A lysine in a loop of the target, ribosome hibernation promoting factor from Verrucomicrobiota, stands out at this site, where both chains of an antibody Fv meet it. Every structure and outcome here comes from computer prediction, and none has been measured.

Target: MQIQWNPQGIKLTAPLYSYIEKKLQKLKRYEDRIVAAHVTVQHDPPKASLNKQAFVVKVHLSLPGPDLHAEDHGHDLYQAIDLITDRLEGQLRRRKTELTEKRRHESREAKGEVHSGPPPE

Starting design: VH: QVQLVQSGAEVKKPGSSVKVSCKASGYTSSKYLVNWVRQAPGQGLEYLGIILAEYDLTNYNEKFKGRVTITADKSTSTAYMELSSLRSEDTAVYYCAREEITYIPDAYTEQVWGQGTMVTVSS VL: DVVMTQSPLSLPVTLGQPASISCRSSQSLVDNNGNTYLYWFQQRPGQSPRRLIYQASKRASGVPDRFSGSGSGTDFTLKISRVEAEDVGVYYCMQDFRPTLTFGQGTKLEIK

Modelled complex:
Amino acid sequence: MQIQWNPQGIKLTAPLYSYIEKKLQKLKRYEDRIVAAHVTVQHDPPKASLNKQAFVVKVHLSLPGPDLHAEDHGHDLYQAIDLITDRLEGQLRRRKTELTEKRRHESREAKGEVHSGPPPE
Amino acid sequence: QVQLVQSGAEVKKPGSSVKVSCKASGYTSSKYLVNWVRQAPGQGLEYLGIILAEYDLTNYNEKFKGRVTITADKSTSTAYMELSSLRSEDTAVYYCAREEITYIPDAYTEQVWGQGTMVTVSS
Amino acid sequence: DVVMTQSPLSLPVTLGQPASISCRSSQSLVDNNGNTYLYWFQQRPGQSPRRLIYQASKRASGVPDRFSGSGSGTDFTLKISRVEAEDVGVYYCMQDFRPTLTFGQGTKLEIK
Repeated sequence: MQIQWNPQGIKLTAPLYSYIEKKLQKLKRYEDRIVAAHVTVQHDPPKASLNKQAFVVKVHLSLPGPDLHAEDHGHDLYQAIDLITDRLEGQLRRRKTELTEKRRHESREAKGEVHSGPPPE
Repeated sequence: QVQLVQSGAEVKKPGSSVKVSCKASGYTSSKYLVNWVRQAPGQGLEYLGIILAEYDLTNYNEKFKGRVTITADKSTSTAYMELSSLRSEDTAVYYCAREEITYIPDAYTEQVWGQGTMVTVSS
Repeated sequence: DVVMTQSPLSLPVTLGQPASISCRSSQSLVDNNGNTYLYWFQQRPGQSPRRLIYQASKRASGVPDRFSGSGSGTDFTLKISRVEAEDVGVYYCMQDFRPTLTFGQGTKLEIK
């Protein structure tokens, strides 16, 4: 997986780059054909917020088929990174489930089987 | 002012391990980073790794192939660097350097260095 | 890894004269917001290193104004306008752009 980094108004250190990379590499459990990840990291001071969400992380995954996009916020950078990786993991799990059900449905149709019920999910 | 005091000089045999400590005194916080750097006799500076103490996040120079482990004890404001499978070329002065974490790229933070710890590896 | 190359490696200078040290990086050290992750360090004989310059051109606290940094992209220069006896030591450039921190080889400054 290629990773393109886009820090905006923020200095990232080597440990933070390594942490984000490790989190994104774990997404390969759900899709091993991730071509690239475009990672944007922003530090925006809260203006009038009591929730202290000063960090924004945006990730664009380039995949076979439709790409995935996610954005999450956190009160610190660690929190924002954890939130966005959990979101992407969920998106990839759902995508994998949908592709599996599509293949099963197409296999039944190719064998000439007539199926009156909804496809399995 | 923060000051860093490192553990004393060590003489080690090849194949053994060394653990160097780096204790901050004065006002300290949990939002700091510690870099570890070494200098062989008559040679330049070489980076070993870094810890972001608040999160226990580390990054290591790949040159050492997992022989380096960096940790921090926040309750004592002390960072540690352990180097295993020692070789004669690991003979060097080992430095810690500490500064406050900032995410603002051009913000100034004061960087403080320890006095250095001589580690001699000889058979 | 980003390779940092200093020139010269040895710099004898007459007291009171200017000195200039060059540093070249194998990759650009400028991010997409224009920040430059280039630093200069001084190590006096028998002492720990000390940071002189950050962001290529900004002096650290307590650094005399006879020290100045310049450059951008891949080419950087440290200048000392008038060398004093206390300036003897080794000077290192360093980068902390994305991956592993790397130092130049060092430039030993000596008084002739």

Numbering is sequential along each chain, and antibody residues are marked heavy or light. The lysine, target K11, starts with a salt bridge to light D96, a hydrogen bond to light Y39 and a backbone hydrogen bond to heavy Y103. Heavy CDR2 lies against target P15, Y19 and Y78. Each candidate is made from and compared with the reference, the best design so far.

## Candidate 1

What does heavy Y103W + light R98P do to the starting design?

Result: Computed binding goes up, and this becomes the reference. In heavy CDR3, tryptophan keeps the tyrosine's backbone bond to target K11 and its packing against I10, F55 and L77. The larger ring leaves target L16 but reaches H43 and Y78, and the backbone also bonds to I10. In light CDR3, an arginine with no lasting contact gives way to a proline lying against target L12, T13, A14 and Y17. Both edits plausibly bury more surface, so neither takes sole credit.

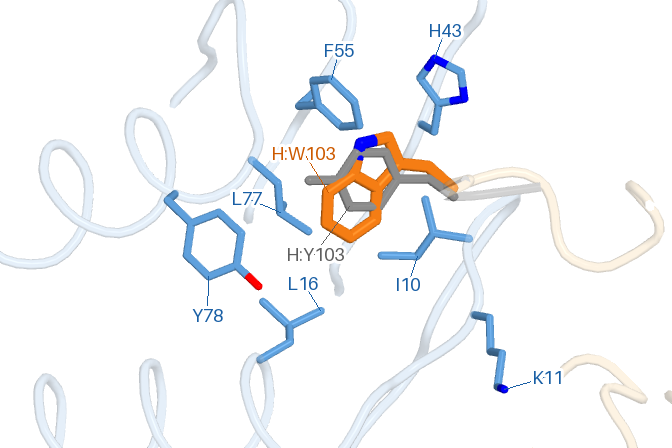
Heavy Y103W, with the old side chain gray, the new one orange and target residues including I10, K11, F55 and Y78 blue. Here and below, any dashes link polar atoms that lie close in one sampled model; the description keeps to bonds found in a majority of the models.

## Candidate 2

How does heavy N59Y + light D96W fare?

Result: It ranks far lower. In the reference, heavy N59 touches target A14 and hydrogen-bonds to S18, while light D96 pairs with target K11. The candidate cannot be placed reliably, so its contacts are unknown. Bulky rings may crowd these polar spots, and tryptophan cannot replace the aspartate's charge.

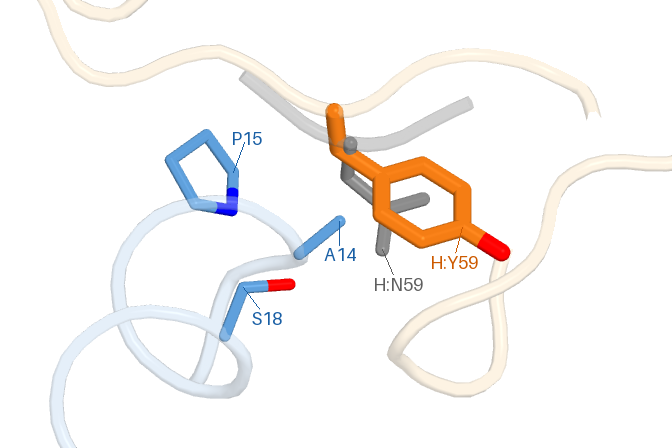
Heavy N59Y beside target A14, P15 and S18.

## Candidate 3

What happens with heavy W103I + light P98V?

Result: The modelled interaction gets much weaker. Isoleucine retains target I10, F55 and the backbone bond to K11, but loses H43, L77 and Y78, probably because it is too small to span them. Valine holds none of the proline's contacts steadily. Either loss could contribute.

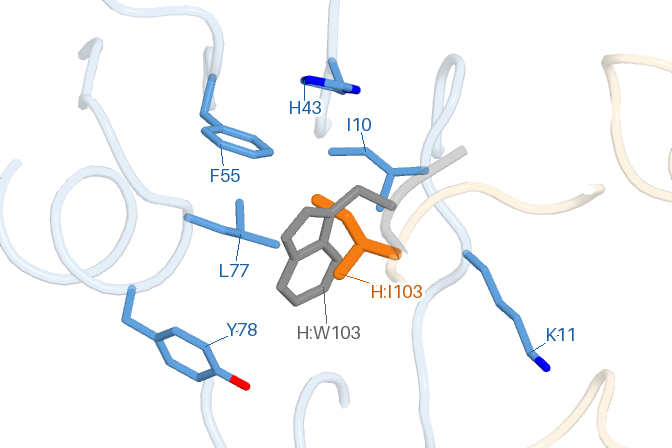
Heavy W103I among target I10, H43, F55, L77 and Y78.

## Candidate 4

Where does light D31L + light P99A land?

Result: It comes out far behind in the prediction. Before the edits, light D31 in CDR1 rests against target P7, and light P99 in CDR3 against target Y17. No trustworthy arrangement emerges afterward. Removing a rigid proline may loosen the loop, but its effect cannot be separated from the leucine's.

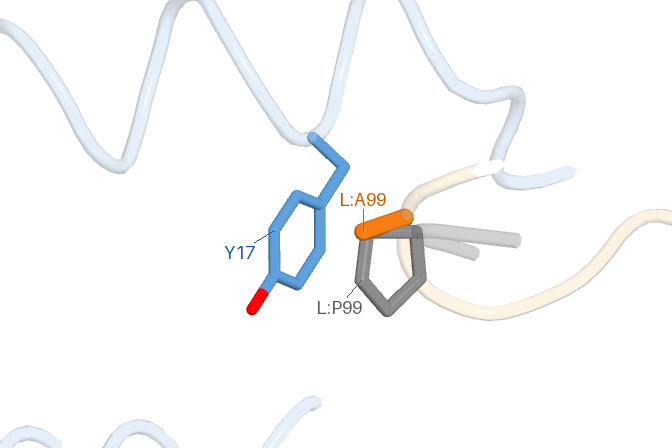
Light P99A next to target Y17.

## Candidate 5

What follows from heavy L52V + light N33E?

Result: Computed binding holds about level, and the reference stays. The shorter valine keeps target P15 but loses Y78. Glutamate trades the asparagine's hydrogen bonds to target N6 and the P7 backbone for one to the G9 backbone, and lies against P7 and Q8. This stretch of target seems to accept more than one polar arrangement.

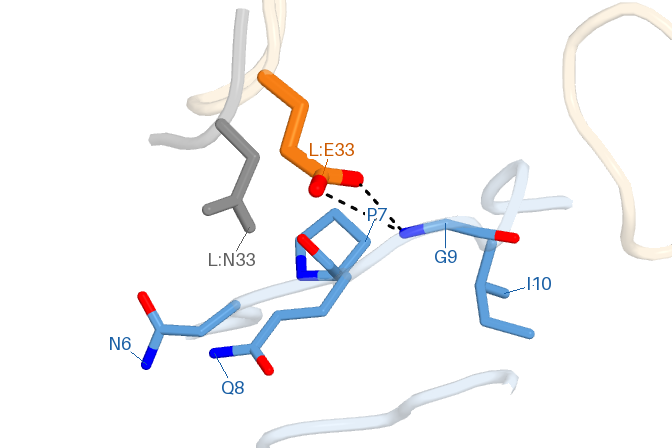
Light N33E along target N6, P7, Q8 and G9.

## Candidate 6

How does heavy L52E + heavy L57V, both in CDR2, compare?

Result: It ranks higher and becomes the reference. Glutamate touches target P15 and Y78, as leucine does, while valine keeps target Y19 and exchanges Y78 for P15. Elsewhere, light N33 moves its hydrogen bond from the backbone of target P7 to that of G9, and light N35 gains one to the target I10 backbone. Glutamate may pack with its carbon stem and leave its charge in water, but the contacts do not clearly explain the gain.

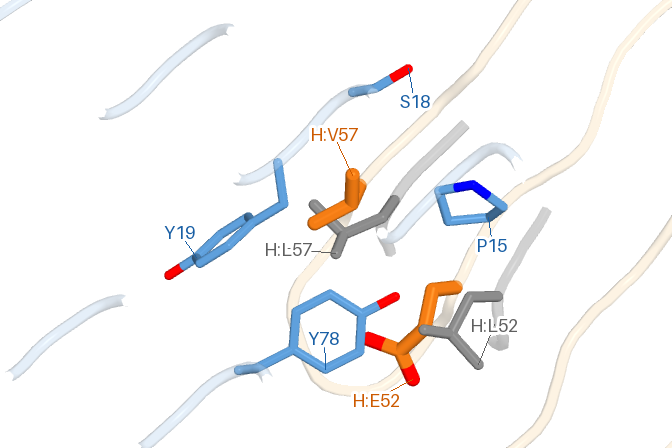
Heavy L52E + heavy L57V with target P15, S18, Y19 and Y78.

## Candidate 7

What comes of heavy Y55H + light D31K?

Result: The ranking barely moves, so neither edit is kept. Histidine retains the tyrosine's contact with target Y78, gives up Y19 and hydrogen-bonds to D76, which loses its salt bridge to heavy K31. The new light-chain lysine lets go of target P7. Gains and losses may roughly cancel.

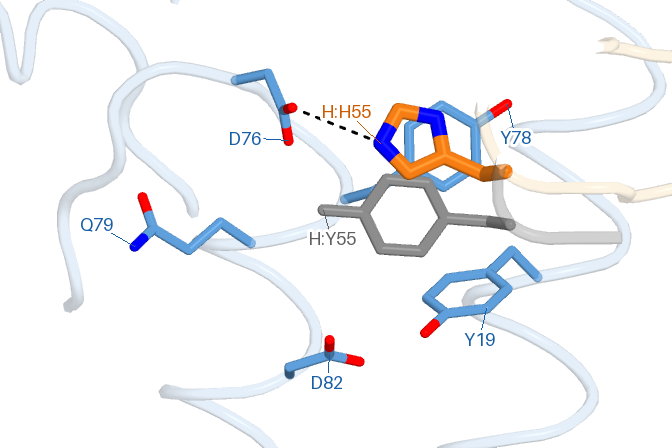
Heavy Y55H near target Y19, D76 and Y78.

## Candidate 8

What is the effect of light N33T + light P98G?

Result: The modelled interaction is about as strong, and the reference stands. Threonine only grazes target P7, Q8 and G9, where asparagine packs and hydrogen-bonds. Glycine reduces the proline's broad contact to a brush with target A14 and Y17. The contacts do not explain the tie, which suggests the proline's packing is dispensable here.

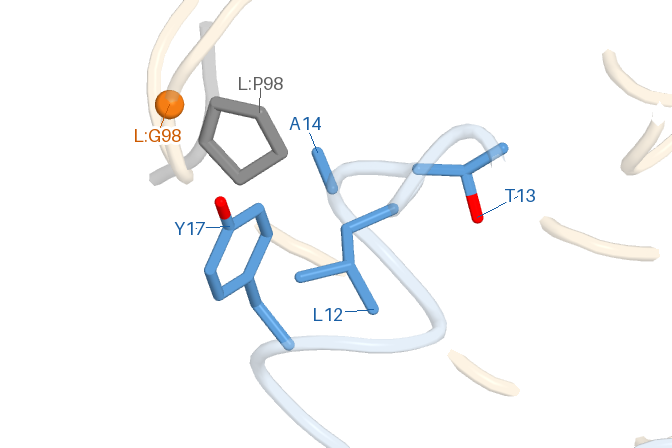
Light P98G facing target L12, T13, A14 and Y17.

## Candidate 9

How does the prediction respond to heavy I50W + heavy Y55F?

Result: Computed binding goes down. Tryptophan extends the isoleucine's contact with target P15 to A14 and S18, and phenylalanine keeps target Y19 and Y78. Their neighbours give ground, however: heavy E52 loses target Y78, heavy V57 loses target P15 and heavy N59 loses target A14. The large ring may displace them, though the missing tyrosine hydroxyl could also matter.

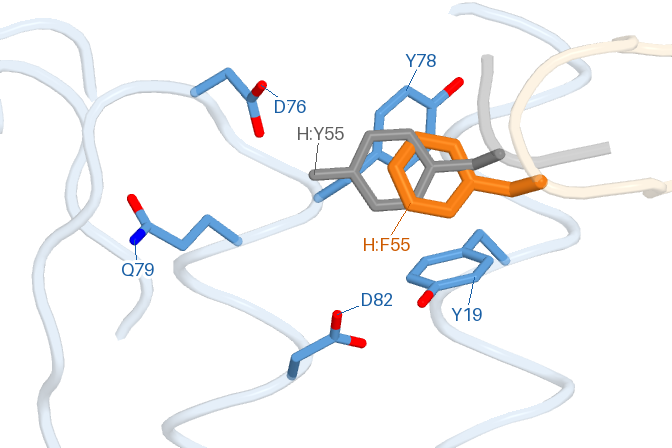
Heavy Y55F with target Y19, D76 and Y78.

## Candidate 10

What does heavy E52D + heavy P105L change?

Result: It draws about level in the prediction and is not carried forward. Aspartate keeps target P15 and Y78 and adds a hydrogen bond to the latter. Leucine keeps target G9 and I10, reaches K11 and, having the amide hydrogen that proline lacks, can pair its backbone with G9. Losses elsewhere may offset this: heavy K31's salt bridge and the bonds from light N33 and N35 to target G9 and I10.

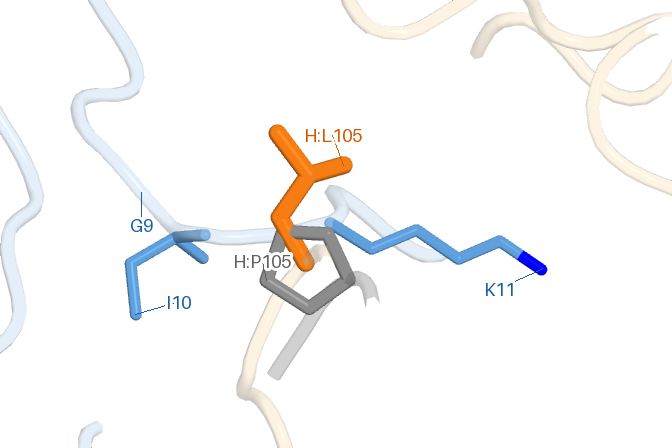
Heavy P105L beside target G9, I10 and K11.

## Candidate 11

Where does light D31I + light Y39E rank?

Result: It ranks about the same, leaving the reference in place. Isoleucine touches target P7 just as aspartate does. Glutamate replaces the tyrosine's hydrogen bond to target K11 with a salt bridge, which may add little because light D96 already supplies an opposite charge.

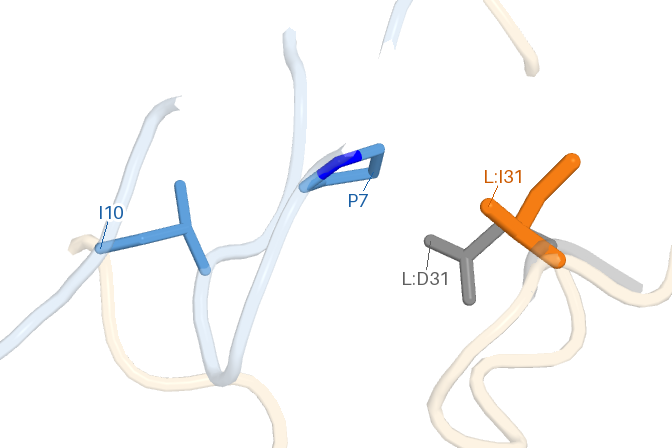
Light D31I near target P7 and I10.

## Candidate 12

What about heavy E52S + light P98R?

Result: The modelled interaction gets weaker. Serine keeps target P15 but loses Y78, and the restored arginine only skims target Y17. Light D31 and N33 also lose their packing on the target. Since glycine sheds similar contacts in candidate 8 without a net penalty, arginine's bulk or its effect on loop shape may matter more than lost packing. Serine may share the blame.

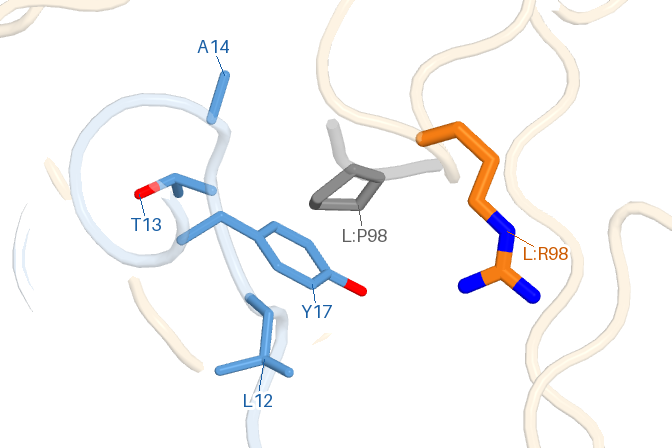
Light P98R with target L12, T13, A14 and Y17.

## Candidate 13

How does heavy L33M + light Q55E turn out?

Result: Computed binding is essentially unchanged, and the reference remains. In heavy CDR1, methionine settles against target T13 and P15, whereas leucine hardly reaches P15. In light CDR2, glutamate turns a glancing contact with target K11 into a salt bridge, but light D96 loses its own. The lysine appears simply to change partners.

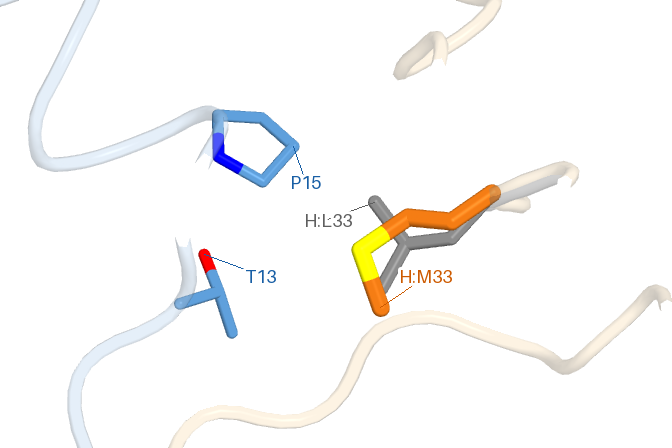
Heavy L33M next to target T13 and P15.

## Candidate 14

What does heavy E52D + heavy I104E bring?

Result: It comes out roughly even in the prediction and is not adopted. Aspartate again adds a hydrogen bond to target Y78, and heavy K31 again loses its salt bridge. Glutamate abandons the isoleucine's packing against target H43 and F55 and only brushes G9. That packing may be minor, or the new bond may compensate.

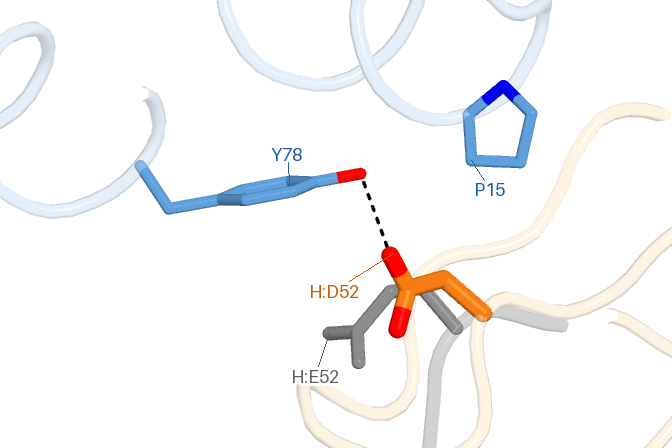
Heavy E52D beside target P15 and Y78.

## The resulting design

The best design is candidate 6, carrying heavy L52E + heavy L57V + heavy Y103W + light R98P. It ranks far higher than the start, and its interface is predicted with moderate confidence.

Final design: VH: QVQLVQSGAEVKKPGSSVKVSCKASGYTSSKYLVNWVRQAPGQGLEYLGIIEAEYDVTNYNEKFKGRVTITADKSTSTAYMELSSLRSEDTAVYYCAREEITWIPDAYTEQVWGQGTMVTVSS VL: DVVMTQSPLSLPVTLGQPASISCRSSQSLVDNNGNTYLYWFQQRPGQSPRRLIYQASKRASGVPDRFSGSGSGTDFTLKISRVEAEDVGVYYCMQDFPPTLTFGQGTKLEIK

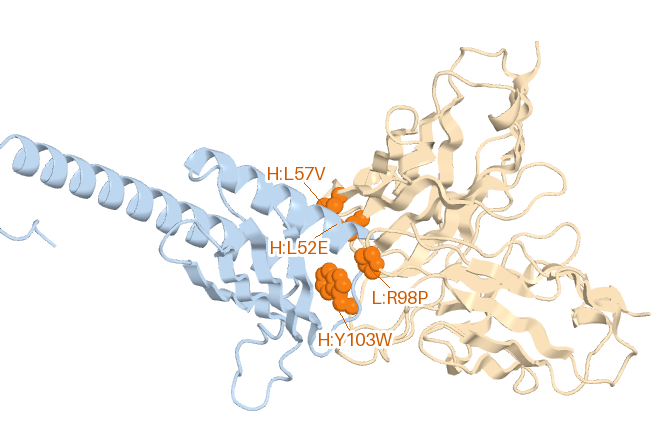
The whole final complex, with the target pale blue, the antibody pale orange and side chains that differ from the start as orange spheres.

What does this target want from a binder? The predictions favor a large aromatic at heavy 103, covering target F55, L77 and Y78 while its backbone pairs with K11. They favor it alongside proline at light 98, where glycine also appears tolerated. Against target P15, Y19 and Y78, they favor an acid at heavy 52 with valine at heavy 57, flanked by isoleucine at heavy 50 and a polar ring at heavy 55. Target K11 has an acidic partner in light D96, and adding another nearby brings no evident gain. Light 31 and 33 accept varied side chains.

The warnings apply to pairs, since no edit is tested alone. The predictions most disfavor bulky rings at heavy 59 and light 96, isoleucine at heavy 103 with valine at light 98, and alanine at light 99 with leucine at light 31. Less severely, they disfavor heavy I50W + heavy Y55F and heavy E52S + light P98R.